The target is a Mor transcription activator domain-containing protein from Gallionellaceae. Its site is largely helical, with an adjoining strand and loops, and the binder is a nanobody.

Target sequence: MNLTDDDLHLLPTSMQWLAKTIGLPAVLAMVKTHGGLAPVYVPVKVTPDHYLNRLIGIQAFTDLVAEYGGDTIEIAKCERAVKDLLYRQIRKEILDTTQEVLASRYGYTVRHIRNIVGDVVDDRQAGLF

Starting nanobody: EVQLVESGGGLVQPGGSLRLSCAASGGTSSIERMGWFRQAPGKEREFVAAINSGRGRIAYADSVKGRFTISADNSKNTAYLQMNSLKPEDTAVYYCAKLSNTVDDDWGQGTLVTVSS

This is the structural model for those sequences.
Amino acid sequence: MNLTDDDLHLLPTSMQWLAKTIGLPAVLAMVKTHGGLAPVYVPVKVTPDHYLNRLIGIQAFTDLVAEYGGDTIEIAKCERAVKDLLYRQIRKEILDTTQEVLASRYGYTVRHIRNIVGDVVDDRQAGLF
Amino acid sequence: EVQLVESGGGLVQPGGSLRLSCAASGGTSSIERMGWFRQAPGKEREFVAAINSGRGRIAYADSVKGRFTISADNSKNTAYLQMNSLKPEDTAVYYCAKLSNTVDDDWGQGTLVTVSS
């Protein structure tokens, strides 16, 4: 699940610092929930019952508080980064399921799924030989 | 409204060093978070380094760790990027930015760094 620095360029610059602070997976979870919506208040201390603990996990929440505690932050929509990660997840899942299942799961046509995963399917077939 | 001015770019041989400065002016609050980004021809702008001087936090891109050092002088509202052991792939226009809590970007005009083998 670790994303690399190569993926940071998909984010606006303010979100790149956030990603270096809490990790890219945590940023994407926040984008999913808060992207393009009202700014997020970051509490001054970490508490186990806070929804941010459930959303991004205790380590990322701790790092978020350390950097932004007591502040309100805007979370960008990050449409390009979200799309790239969704496609990466689909490319991972095709290894254990079918294009038809993925089409249903993600709300795409089978043709669209095939376009996303065509090279992964080819590599899997080559590996069988 | 923050205005950012980069300086210190130039031509340097591989293995050489440069120090970039980013002076911030305008606005009514101290500059807490500053970052350096770079853009090589034909490539997207990429993160290099950033500092939160108020909270003592620093981050680097993997490609520059151990070679570049970011620092800040809050009394002068200036961030610095010390670049050592420069490589041809470090050639780019270097931009500084204020990393605010908002999605808006405040950029300088950039300073060119050329590392010629």

The site offers aromatic surface at target W17 and Y68, acidic groups at E67, D71 and E74, and small polar side chains at T13 and S14. Numbering is sequential along each chain, and from here on residues are the binder's unless marked as the target's. Every structure is predicted, and every binding outcome is computed from those structures, not measured. Each round builds on, and is compared with, the best design so far.

Is N52D+N101E+V103A expected to increase the starting nanobody's affinity?

Result: No, a large decrease is expected, and no reliable pose emerges. Originally, N52 hydrogen-bonds to target E67, while N101 and V103 lie against target E74. The new acids may be repelled there, though the three mutations cannot be judged separately.

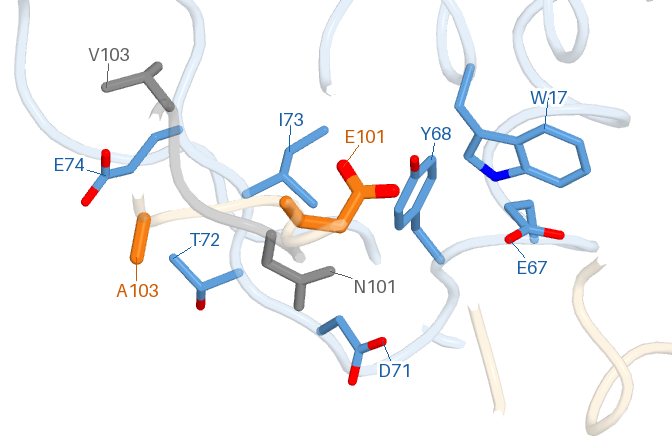
N101E+V103A overlaid on the earlier pose near target D71 and E74, with old side chains gray, new ones orange and target residues blue. Throughout, dashed lines are the polar contacts of just the one model drawn; the discussion ignores those that don't recur across predictions.

If I51L+R55Y+S100Q were the only difference, would binding stay the same?

Result: No, predicted binding falls sharply. I51 and S100 only graze the target, whereas R55 in CDR2 forms a salt bridge with target D71 and hydrogen-bonds to the nearby backbone. Losing that charge is a plausible cause.

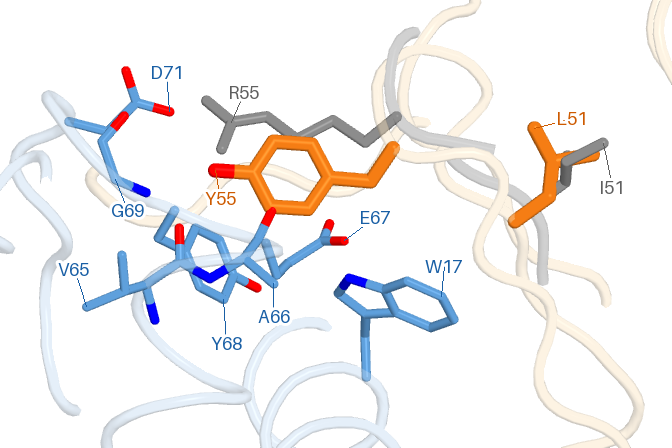
R55Y+I51L overlaid on the earlier pose near target W17, E67 and D71.

Does R33H+N101E reduce affinity?

Result: Yes, the predicted reduction is large. R33 in CDR1 pairs with target E67 and D71, which a shorter, mostly neutral histidine is unlikely to manage. Glutamate at 101 also adds negative charge near the acidic patch.

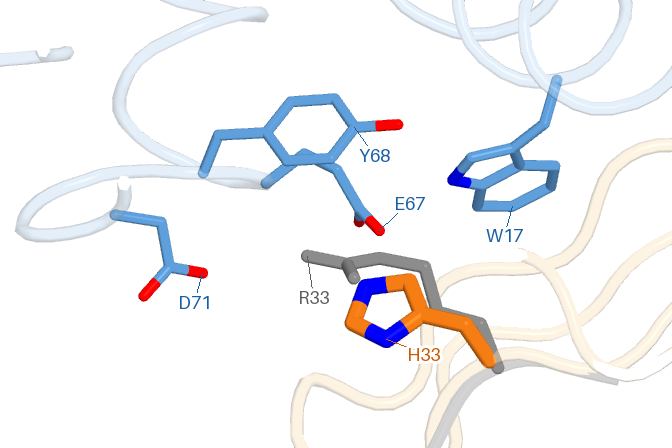
R33H overlaid on the earlier pose near target E67 and D71.

Is binding worse or better with R55K+N101T?

Result: Better, by prediction, and both mutations carry forward. K55 rests against target A66 and E67, giving up arginine's salt bridge and hydrogen bonds. In CDR3, T101 loses a hydrogen bond to the target T72 backbone but adds contact with target Y68, still touching target I73 and pairing backbones with target E74. Framework F47 also gains target L8. The added packing may outweigh the lost polar contacts.

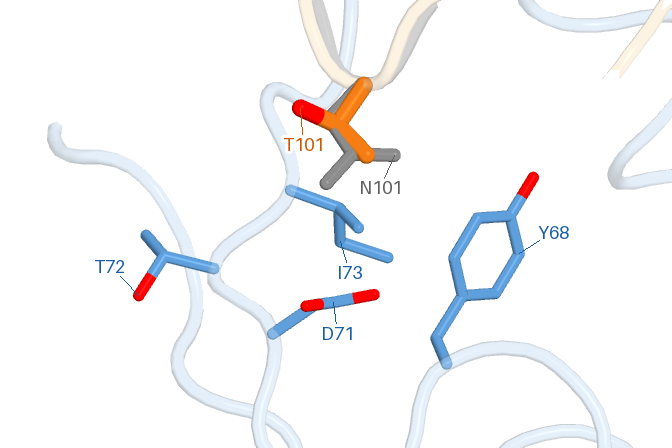
N101T beside target Y68, T72 and I73.

How does R33D+T102S+D105N affect binding?

Result: Modelled binding is greatly impaired. Before the change, T102 touches target E74, and D105 hydrogen-bonds to target T13 and S14. The likeliest trouble, however, is the charge reversal at 33, facing target E67 and D71.

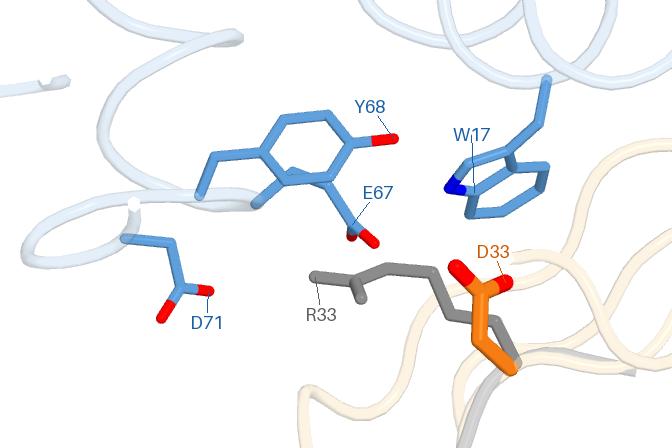
R33D overlaid on the earlier pose near target E67 and D71.

Should we expect I58T+T101D to increase affinity?

Result: No, a steep drop is expected. I58 has no stable target contact, so suspicion falls on T101D, which would put a charge against target Y68 and I73, close to target D71.

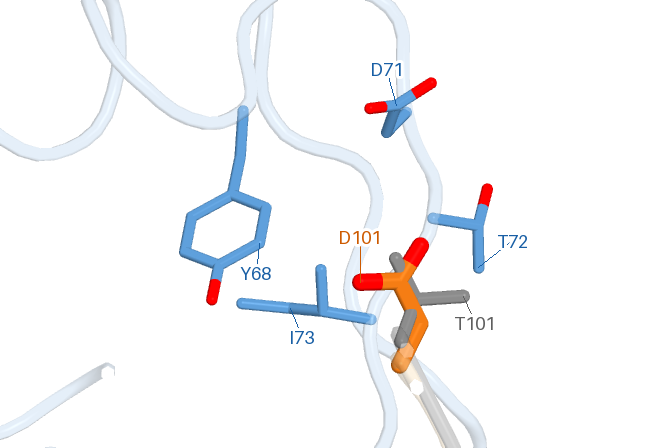
T101D overlaid on the earlier pose near target Y68, D71 and I73.

Would binding remain the same with N52Y+K55R+R57Y?

Result: No, it is predicted to be far weaker. Target E67 has a hydrogen bond from N52 and a salt bridge from R57, and bulky tyrosines could disrupt both. Restoring arginine at 55 does not rescue the combination.

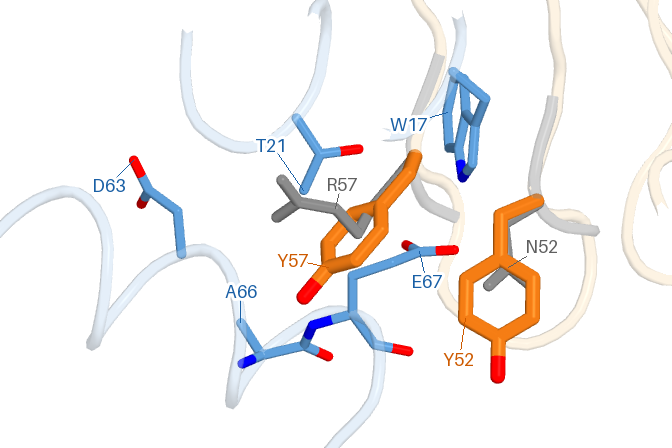
R57Y+N52Y overlaid on the earlier pose near target W17 and E67.

Does R33S+I58L lower affinity?

Result: Yes, computed affinity is much lower. With I58 making no lasting contact, the probable cause is serine at 33, which has neither the charge for the salt bridges nor arginine's reach toward target W17 and Y68.

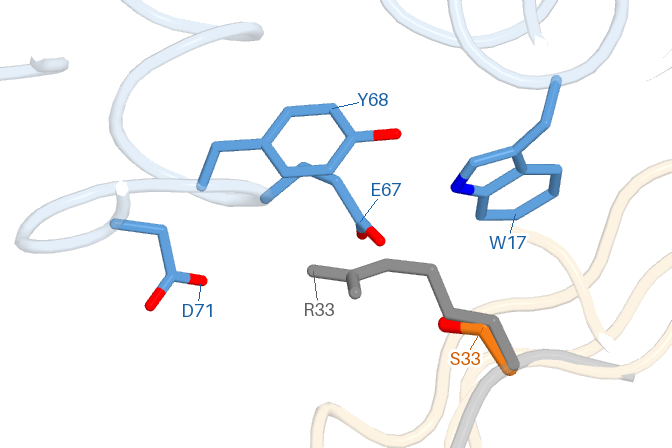
R33S overlaid on the earlier pose near target W17, E67, Y68 and D71.

Does G54T+K55R+R57K make binding worse or better?

Result: Predicted binding is better, and this becomes the best design so far. R55 regains its salt bridge to target D71 and its hydrogen bonds to the backbone of target E67 and G69. K57 loses the salt bridge to target E67, stays on target W17 and adds target T21. Position 54 makes no consistent contact before or after. The restored arginine network may drive the gain, but it is not tested alone.

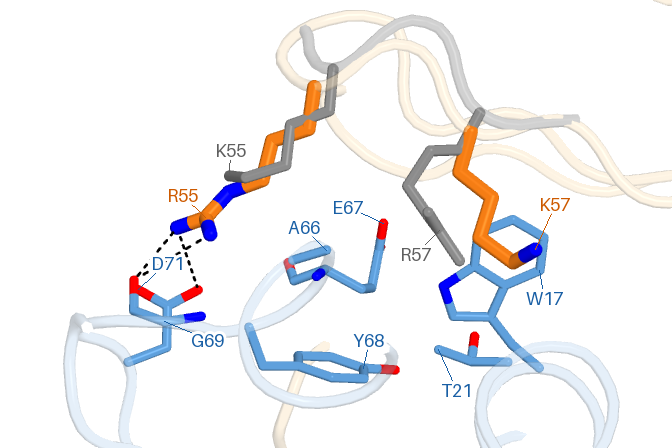
K55R+R57K beside target W17, T21, E67 and D71.

What does N52S+A59F+D105L do to binding?

Result: It severely impairs predicted binding. Serine may fall short of target E67, phenylalanine may crowd target W17 and K20 where A59 fits, and leucine cannot keep the side-chain hydrogen bond from D105 to the target S14 backbone.

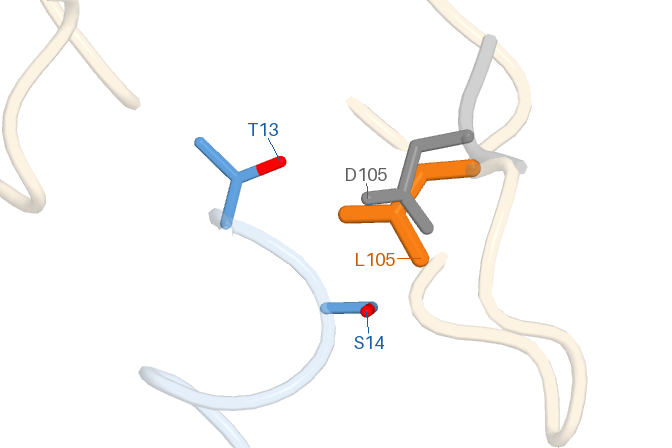
D105L beside target T13 and S14.

Is N52Y+R55L+K57Q expected to raise affinity?

Result: No, a large loss is expected. CDR2 sheds two positive charges, including the partner of target D71, along with the asparagine that bonds to target E67. The loop probably no longer complements the acidic patch.

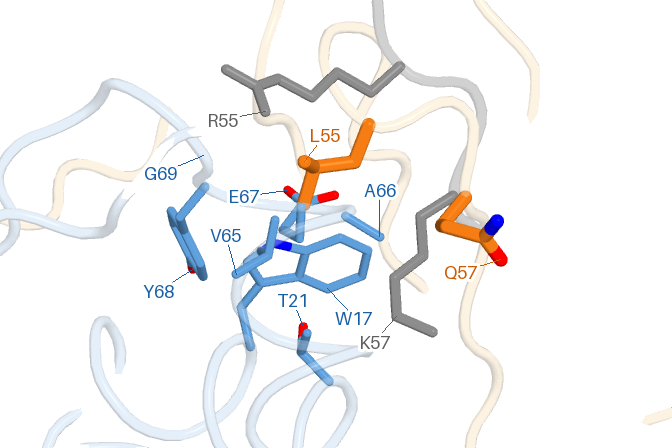
R55L+K57Q overlaid on the earlier pose near target W17, T21 and E67.

If V103G+D105N were the only change, would binding hold steady?

Result: No, it is predicted to increase, and both mutations are kept. G103 retains the backbone hydrogen bond to target E74 but loses valine's packing against target E74 and A76. N105 loses the hydrogen bond to target S14 and only brushes the surface. These contacts do not explain the gain; a more flexible loop or one less negative charge might.

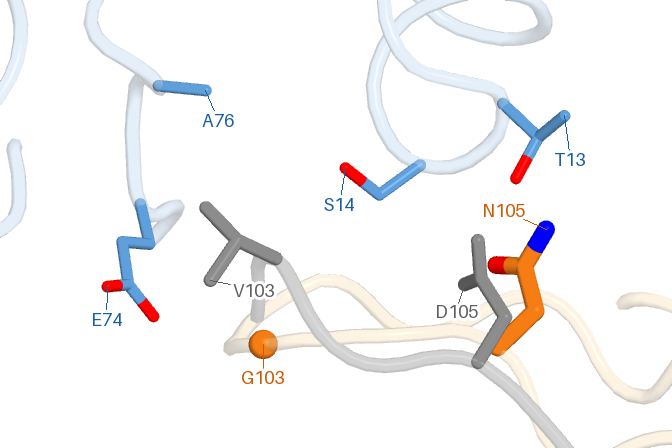
V103G+D105N beside target T13, S14, E74 and A76.

Does N52A+N105E reduce affinity?

Result: Yes, modelled affinity drops heavily. Alanine cannot make the hydrogen bond from N52 to target E67, and glutamate brings negative charge back beside target T13 and S14. Either could contribute.

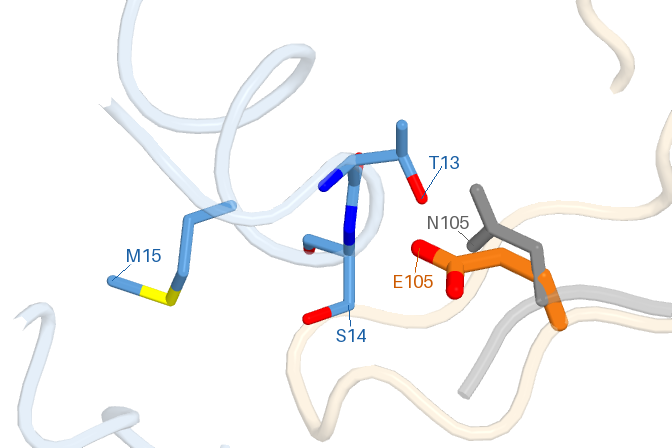
N105E overlaid on the earlier pose near target T13 and S14.

Is binding worse or better with R55I+T102L?

Result: Far worse, by prediction. Isoleucine offers nothing like arginine's salt bridge to target D71 or its hydrogen bonds to the target backbone. Leucine at 102 may also suit the charged target E74 less well than threonine does.

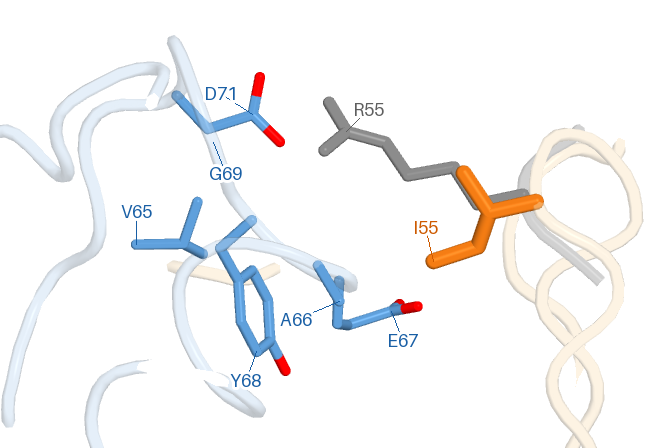
R55I overlaid on the earlier pose near target E67, G69 and D71.

How would you characterise binding with L99Y+S100N+N105S?

Result: It is predicted to be greatly impaired, although a pose is still found. Y99 keeps leucine's contact with target W17, both Y99 and S105 now rest on target T13, and position 100 still skims target S14. Elsewhere, R33 gains target W17 and R55 bonds to the target A66 backbone, while Y60 loses its backbone hydrogen bond to target K20. The contacts do not readily explain so large a loss.

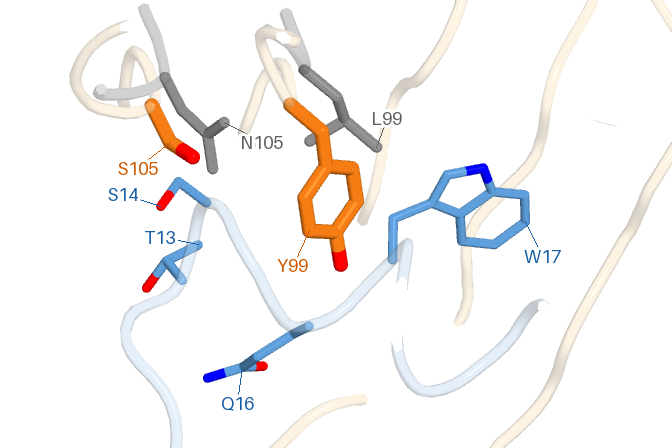
L99Y+N105S beside target T13, S14 and W17.

Is higher affinity expected from L99V+T101L?

Result: No, much lower affinity is expected. Valine may be too short to reach target W17 as L99 does, and leucine may be too bulky for threonine's place against target Y68 and I73.

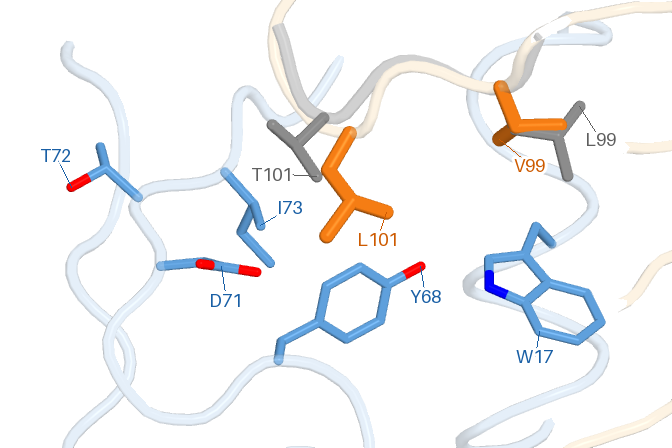
T101L+L99V overlaid on the earlier pose near target W17, Y68 and I73.

Would R33Y+I51A+T101N leave binding as it is?

Result: No, computed binding weakens greatly. Tyrosine cannot replace the salt bridges from R33 to target E67 and D71. Returning to N101 may also give up contact with target Y68, while I51, only just touching target W17, could matter for the nanobody's own packing.

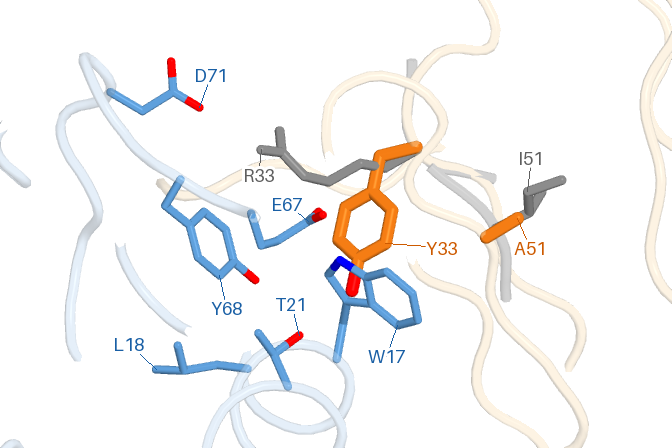
R33Y+I51A overlaid on the earlier pose near target W17, E67 and D71.

Does A50I+I51V lower affinity?

Result: Yes, predicted affinity falls steeply. A50 sits directly against target W17, so isoleucine may not fit. With no dependable pose and I51 changing too, that remains an inference.

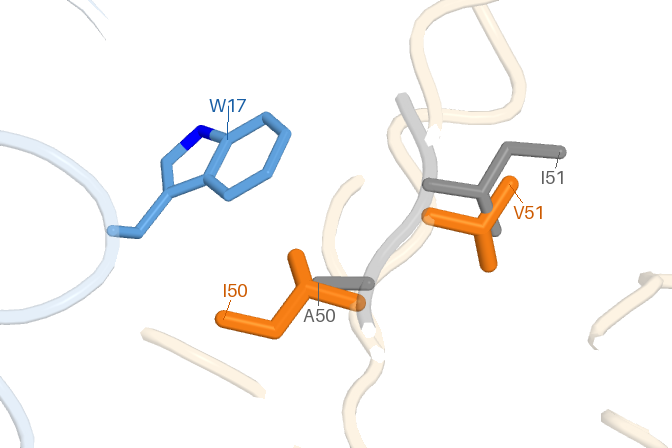
A50I+I51V beside target W17.

The best design overall comes from the V103G+D105N round. It differs from the start by G54T+R57K+N101T+V103G+D105N, has a confidently modelled interface, and is predicted to bind far better.

Final nanobody: EVQLVESGGGLVQPGGSLRLSCAASGGTSSIERMGWFRQAPGKEREFVAAINSTRGKIAYADSVKGRFTISADNSKNTAYLQMNSLKPEDTAVYYCAKLSTTGDNDWGQGTLVTVSS

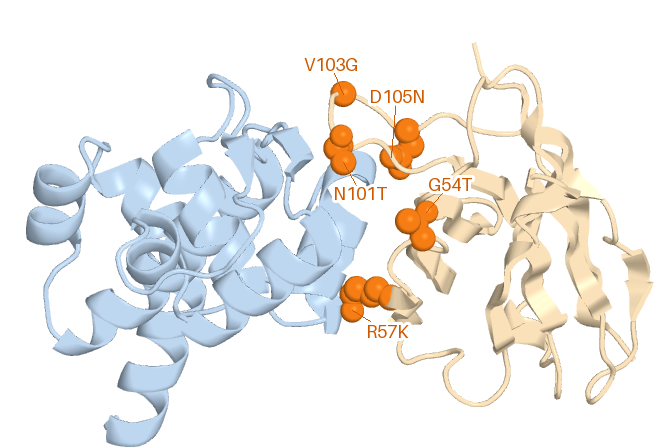
The final complex, with the target pale blue, the binder pale orange and side chains that differ from the start as orange spheres.

What, then, does this target want from a binder? The predictions favor arginines at 33 and 55 facing target E67 and D71, with N52 hydrogen-bonding to target E67. Lysine at 55 also appears in an improved design. Around target W17 they favor small alanines at 50 and 59, leucine at 99 and a long, positive side chain at 57. Framework F37, F47 and W107 add packing but are never varied.

In CDR3, the predictions favor a compact threonine at 101 against target Y68 and I73, backbone hydrogen bonds to target E74, and G103 together with a neutral N105. They disfavor designs that remove the positive charge at 33 or 55, replace N52, put an acid at 101, or add bulk against target W17. Because every round combines mutations, these preferences for single positions are inferred.